# Mutating a nanobody against a RelE/StbE family toxin

The starting design is a 123-residue nanobody (VHH) that lays its CDR3 along a strand of the target, a bacterial type II toxin-antitoxin mRNA interferase of the RelE/StbE family. Every structure here is predicted, and every binding outcome is inferred from those structures, not measured.

Target: MSPRFERQLKRFYRRNPQLRQRVRETFRSLELDPFQPRLRLHALRGNFEGFHAVRIDYSNRIILTLRIETKSIRLIDIGSHDEVYR

Starting design: QVQLVESGGGLVQAGGSLRLSCAASGFTLSTYSMGWYRQAPGKEREFVAAILRGGGGTYYADSVKGRFTISRDNAKNTVYLQMNSLKPEDTAVYYCAVLTGWSLSTGSGYDYWGQGTQVTVSS

In silico complex, binder last:
Amino acid sequence: MSPRFERQLKRFYRRNPQLRQRVRETFRSLELDPFQPRLRLHALRGNFEGFHAVRIDYSNRIILTLRIETKSIRLIDIGSHDEVYR
Amino acid sequence: QVQLVESGGGLVQAGGSLRLSCAASGFTLSTYSMGWYRQAPGKEREFVAAILRGGGGTYYADSVKGRFTISRDNAKNTVYLQMNSLKPEDTAVYYCAVLTGWSLSTGSGYDYWGQGTQVTVSS
């Protein structure tokens, strides 16, 4: 996990302590299968070309990249829809 | 027990075609995203194609786009790789894989592969 993402995650937990369990469940779901329908994995466009997003809940997303070649995921950012897409 | 068995490899001249099959047993293939990977001697295993669960689409390595097509027959619990316009650089052992067990760290994710099928493309 990158130092940048760790900082964003700590900030997210501080602002949303009630979501800690939901985020841990989202991480587990990503490790199992990032393509599960409930994650709503989708490619981003424009300034976010090359990135994907998954849903934590209605309001919150994780931004990531996928490397299918190695079945690996790099976590980039976490936050509300408006915060991560700016 | 869970098994993936690849078949359909062989020797083919450049410009030719082959269709690989990956028969799954011990699990329902349609509930997983599936992929094909290949490995040439002395090289790292590389991604070829993926087909996503739930009709989520297909993905291809740039080196095979327009030449290879991944497909799935859920009734036969089988994934296919149609390989057209084959080139000598496509020579490799081809592996079918279930796309689960992803790594959130720098390492590779969990690998579940078949034994592979050899494809040899002569010039």

Numbering runs sequentially along each chain and follows no antibody scheme. CDR3 makes backbone hydrogen bonds to the target's strand residues K71 and I73 and to helix residues E31, L32 and T70. The binder's W102 and L104 lie against largely hydrophobic surface, and its D111 forms a salt bridge with K71. CDR2 meets the target loop bearing D33 and F35, while framework residues Y37 and F47 rest on the target's I68 and E69.

Each mutant is compared with the template, the best design up to that point. Mutated positions always belong to the binder.

## G101->D

G101->D is predicted to bind worse. In the template, this CDR3 glycine hydrogen-bonds to the backbone of target E31 and L32, but the mutant cannot be placed reliably. Aspartate may restrict the loop's shape or bring negative charge too near E31.

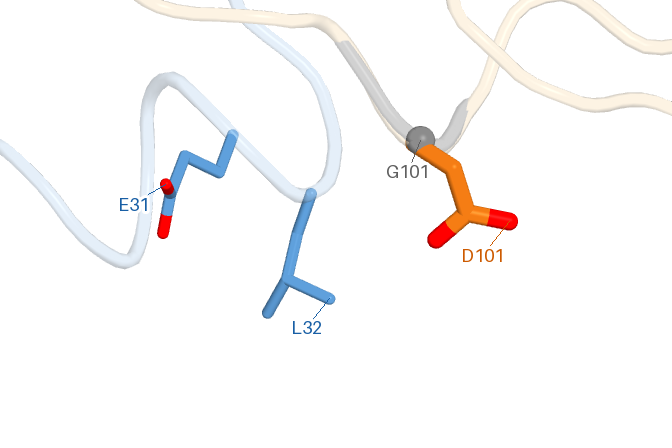
G101->D beside target E31 and L32, with the old side chain in gray, the new one in orange and target residues in blue. Here and below, any dashes link polar atoms that lie close in one sampled model; the description keeps to bonds found in a majority of the models.

## L99->D

Computed binding goes down with L99->D. The CDR3 leucine lies against target K71, and with aspartate the binding mode becomes uncertain. Pairing an acid with lysine looks attractive, but this position may need a larger, nonpolar surface.

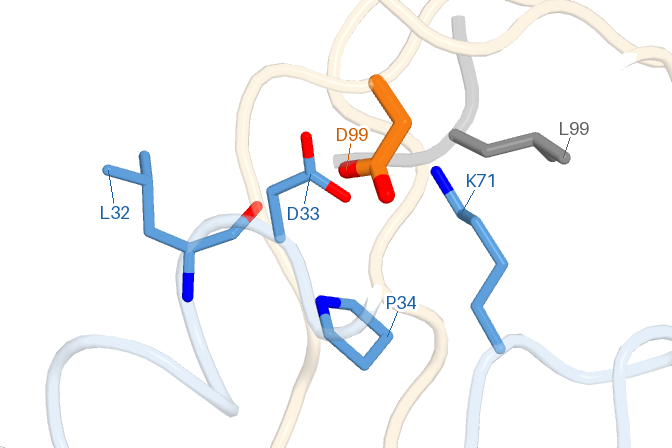
L99->D laid onto the template's pose, with target L32, D33, P34 and K71.

## S103->M

With S103->M, predicted binding is greatly reduced. The CDR3 serine pairs its backbone with target K71 and I73, whereas the mutant has no dependable placement. Methionine is probably too long to fit where the chains run so close.

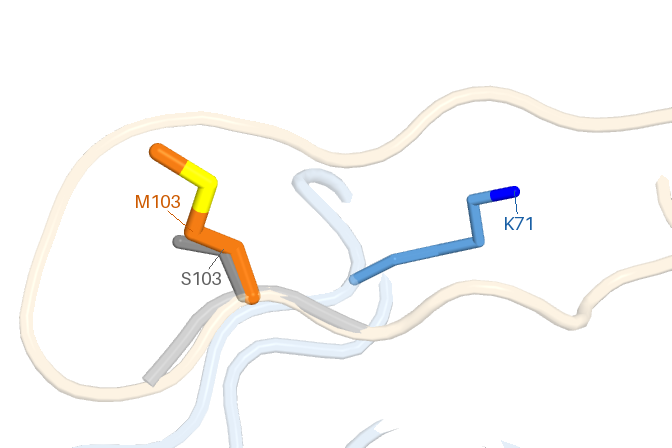
S103->M near target K71.

## L99->H

L99->H is predicted to bind worse. Leucine's contact with target K71 gives way to an unresolved binding mode. Histidine offers a ring, but a small, polar one that may be a poor partner for lysine's hydrocarbon stem.

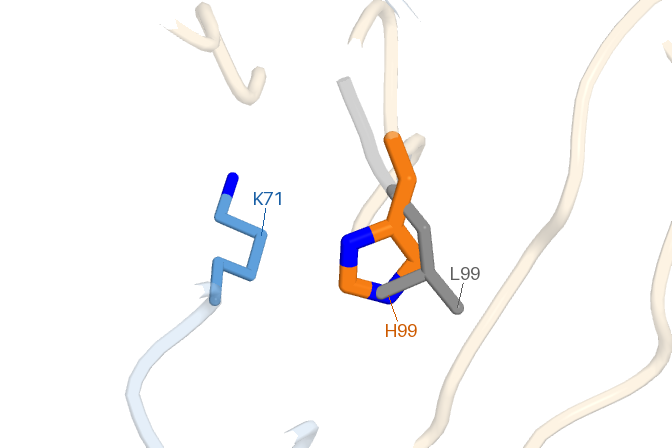
L99->H laid onto the template's pose, with target K71.

## T100->I

Computed binding goes up sharply with T100->I, which becomes the template. Both residues make the same backbone hydrogen bond to target K71, and the binder's S108 now touches target T70. These contacts hardly explain so large a gain. Isoleucine keeps threonine's branched shape while being more hydrophobic, so it may steady CDR3.

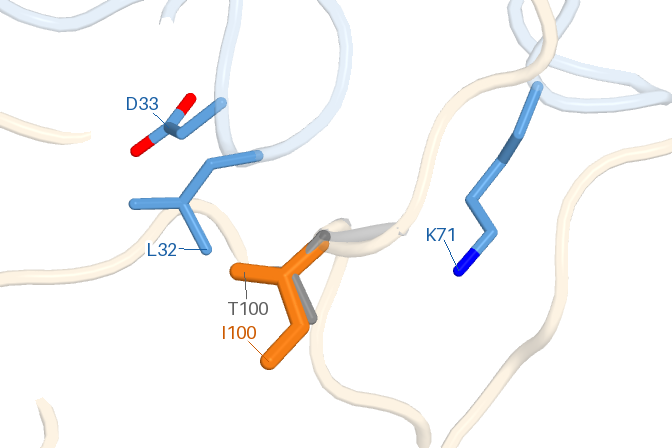
T100->I with target L32, D33 and K71.

## W102->F

Predicted binding is reduced by W102->F. Tryptophan spans target E31, P34, F35, L66, I68, K71, S72 and I73. Phenylalanine keeps the backbone bond to E31 but no longer nestles against E31 or I68. Elsewhere, the binder's Y37 gains contact with E69, while S108 leaves T70 and G109 loses a backbone bond to K71. The smaller ring seems to underfill the site.

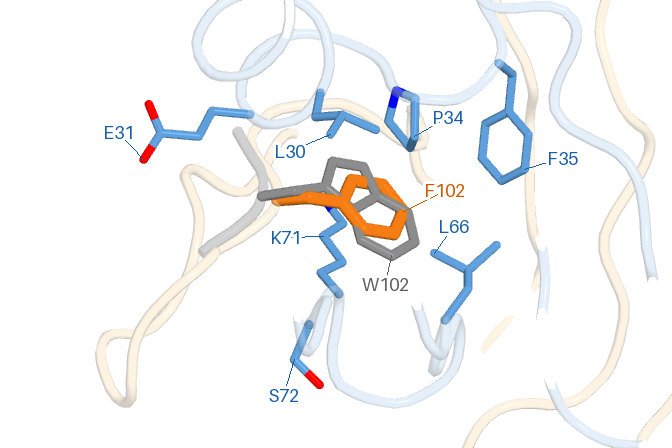
W102->F among target E31, P34, F35, L66, K71 and S72.

## I100->Y

I100->Y is predicted to bind far worse. The template has a backbone hydrogen bond from here to target K71, but the mutant's position on the target is unclear. Since threonine and isoleucine both fit, the long aromatic side chain probably lacks room.

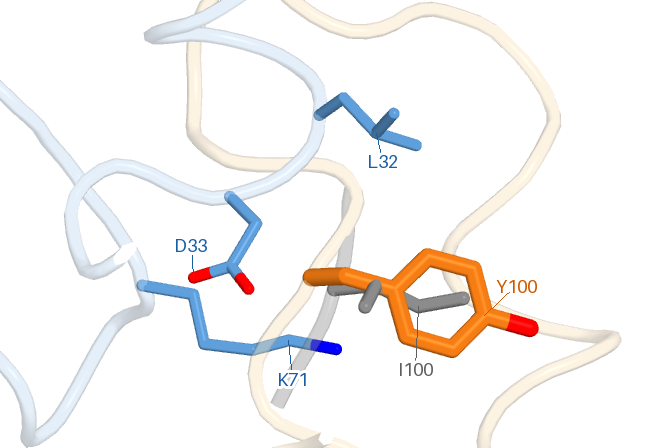
I100->Y with target L32, D33 and K71.

## G56->F

G56->F improves predicted binding and is carried forward. This CDR2 glycine has no stable contact with the target, whereas phenylalanine reaches F35 and L41, plausibly covering exposed hydrophobic surface. The binder's L52 also gains contact with I68, and Y37 moves its hydrogen bond from the backbone of I68 to that of E69. The S108 contact with T70 and the G109 bond to K71 are lost.

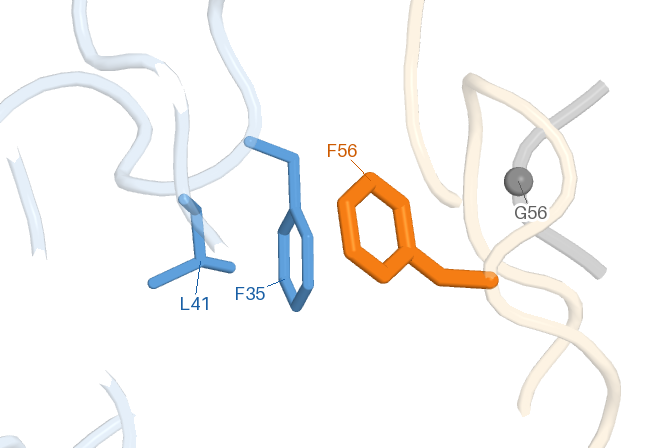
G56->F with target F35 and L41.

## L99->Y

Computed binding goes up with L99->Y, which joins I100 and F56 in the template. Like leucine, tyrosine lies against target K71. The binder's Y37 and G109 gain hydrogen bonds to that lysine, and S108 returns to T70. In exchange, F47 leaves I68, and I100 and G101 lose their bonds to K71 and E31, respectively. A broad aromatic face may cradle lysine better than aspartate or histidine can, although those were tried on an earlier template.

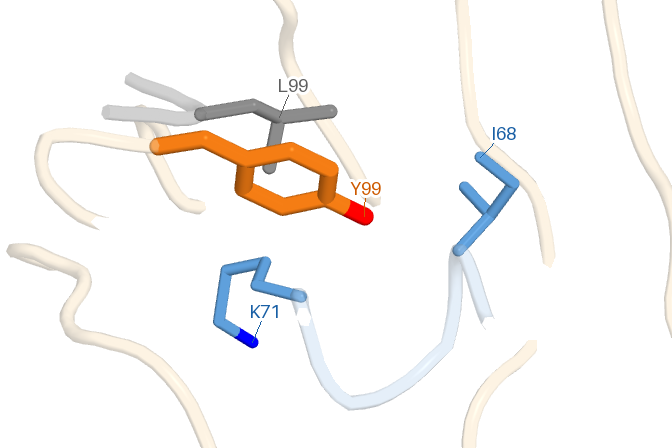
L99->Y with target I68 and K71.

## R53->K

Predicted binding is essentially unchanged by R53->K, so the template keeps arginine. Either CDR2 residue forms a salt bridge with target D33 and leans on F35. A long, positive side chain appears to suffice.

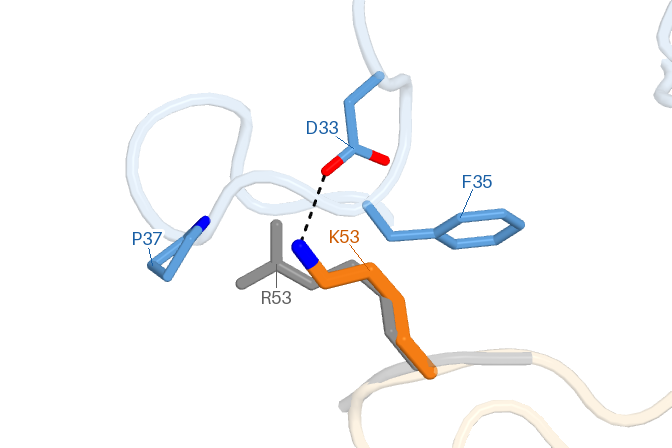
R53->K with target D33, F35 and P37.

## W102->T

W102->T sends computed binding down steeply. Tryptophan bridges the target's E31, P34 and F35 and its strand from K71 to I73, while the threonine mutant finds no well-defined fit. Together with the phenylalanine result, this suggests that the penalty grows as the side chain shrinks.

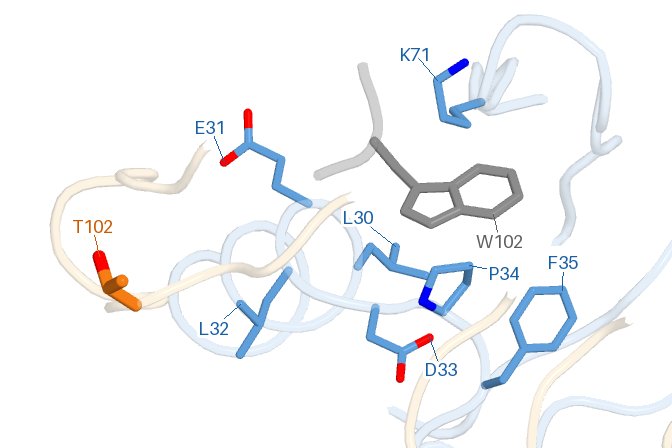
W102->T laid onto the template's pose, with target E31, P34, F35 and K71.

## G107->S

G107->S is predicted to bind about as well as the template and is not kept. Glycine and serine both only graze target S72, so this CDR3 position seems peripheral.

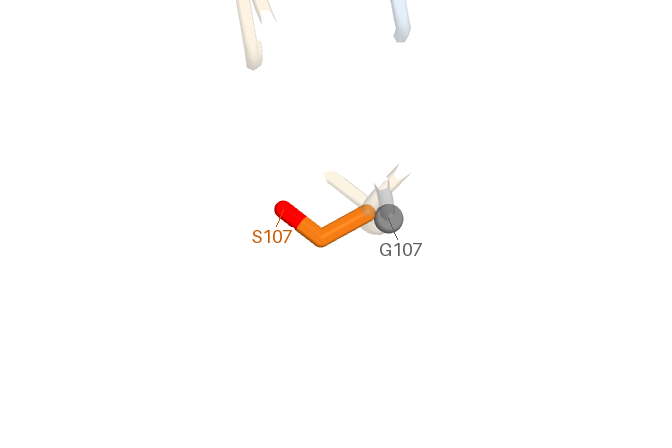
G107->S, with no target residue close enough to be drawn.

## S103->A

With S103->A, computed binding holds roughly steady, and serine stays. Alanine preserves the backbone bonds to target K71 and I73 and adds contact with S72, while the binder's L104 loses touch with L75. The hydroxyl appears dispensable, and small size probably matters more.

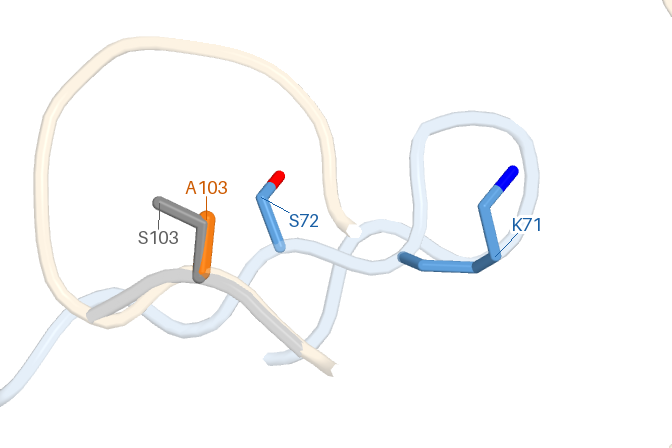
S103->A with target K71 and S72.

## S108->H

S108->H leaves predicted binding about the same and is not adopted. Histidine rests on target T70 as serine does, and the binder's S103 picks up contact with S72. This part of CDR3 seems to have room for a ring without profiting from it.

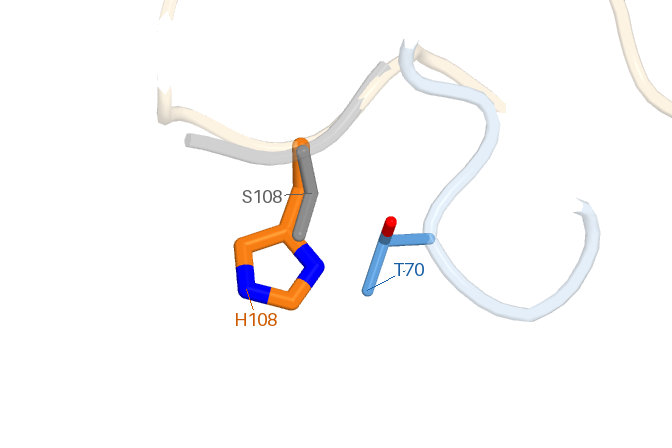
S108->H beside target T70.

## S103->D

S103->D is predicted to bind much worse. The backbone bonds to target K71 and I73 disappear, and aspartate only brushes the strand. The binder's Y37 loses its hydrogen bonds to E69 and K71, and S108 leaves T70, although L104 gains contact with L30. A charged group probably disrupts this tight pairing, which tolerates serine and alanine but not methionine.

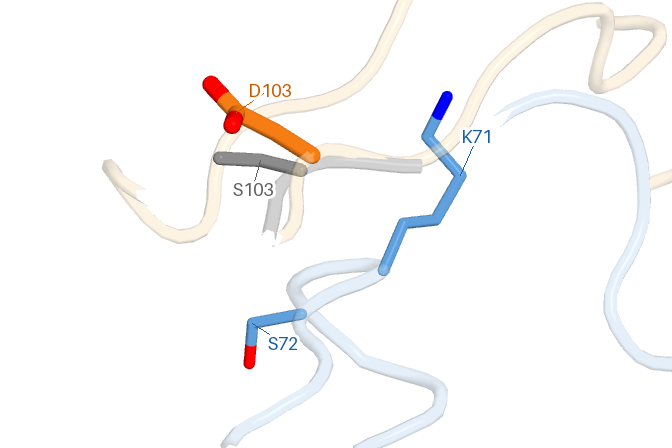
S103->D with target K71 and S72.

## S108->Q

Computed binding hardly moves with S108->Q, and the template stands. Glutamine keeps the contact with target T70, as histidine does, suggesting that the position accepts varied polar side chains.

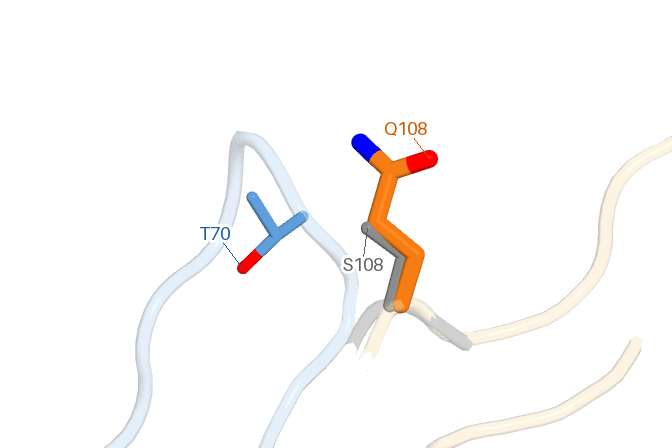
S108->Q beside target T70.

## G109->T

Predicted binding is strongly reduced by G109->T. This CDR3 glycine bonds to the backbone of target T70 and K71, whereas threonine merely lies against K71. The binder's G101 gains a bond to K71, but Y37 loses one, W102 leaves S72 and S108 leaves T70. A branched side chain likely prevents the close approach that backbone pairing needs.

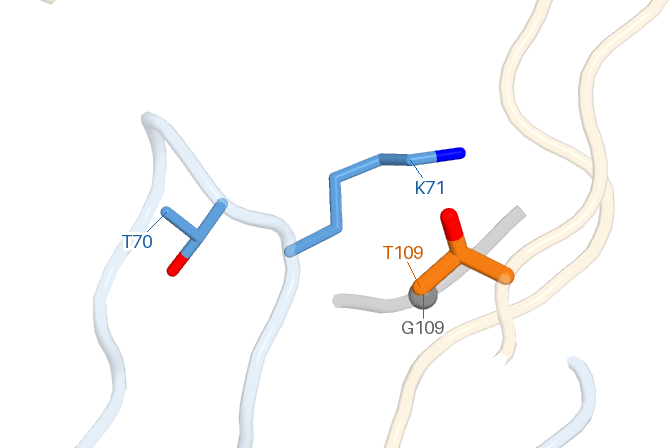
G109->T with target T70 and K71.

## The final design

The best design overall is G56->F/L99->Y/T100->I. It is predicted to bind far better than the start, and its interface is modelled with confidence.

Final design: QVQLVESGGGLVQAGGSLRLSCAASGFTLSTYSMGWYRQAPGKEREFVAAILRGGFGTYYADSVKGRFTISRDNAKNTVYLQMNSLKPEDTAVYYCAVYIGWSLSTGSGYDYWGQGTQVTVSS

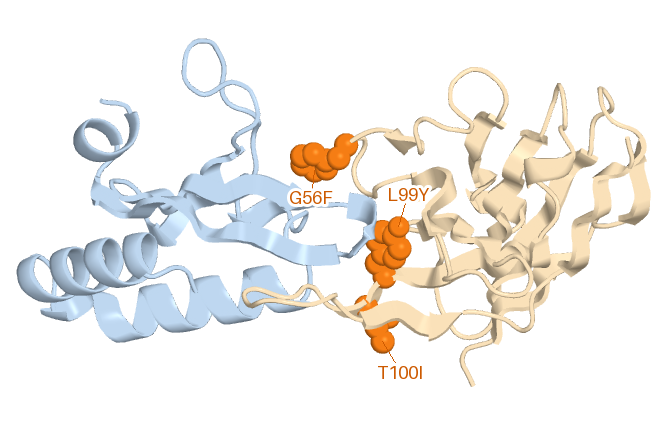
The whole final complex, with the target in pale blue, the binder in pale orange and the side chains that differ from the start as orange spheres.

## What this target wants

The predictions favor a CDR3 that pairs its backbone with target T70, K71 and I73. That calls for glycine at binder position 109 and a small, uncharged residue at 103. Tryptophan at 102 is the hydrophobic anchor, with L104 beside it covering target F27, I73 and L75. Compact, branched isoleucine is preferred at 100, apparently for indirect reasons.

Target K71 is a hub, met by the binder's Y99, Y37 and D111, although framework R45 places a like charge nearby. In CDR2, the predictions favor phenylalanine at 56 against target F35 and L41, and accept either arginine or lysine at 53 opposite D33. Positions 107 and 108 tolerate the polar mutations tried.

The changes to avoid, judging by computed binding, are aspartate at 99, 101 or 103, histidine at 99, bulky side chains at 100 or 103, a smaller residue at 102, and threonine at 109.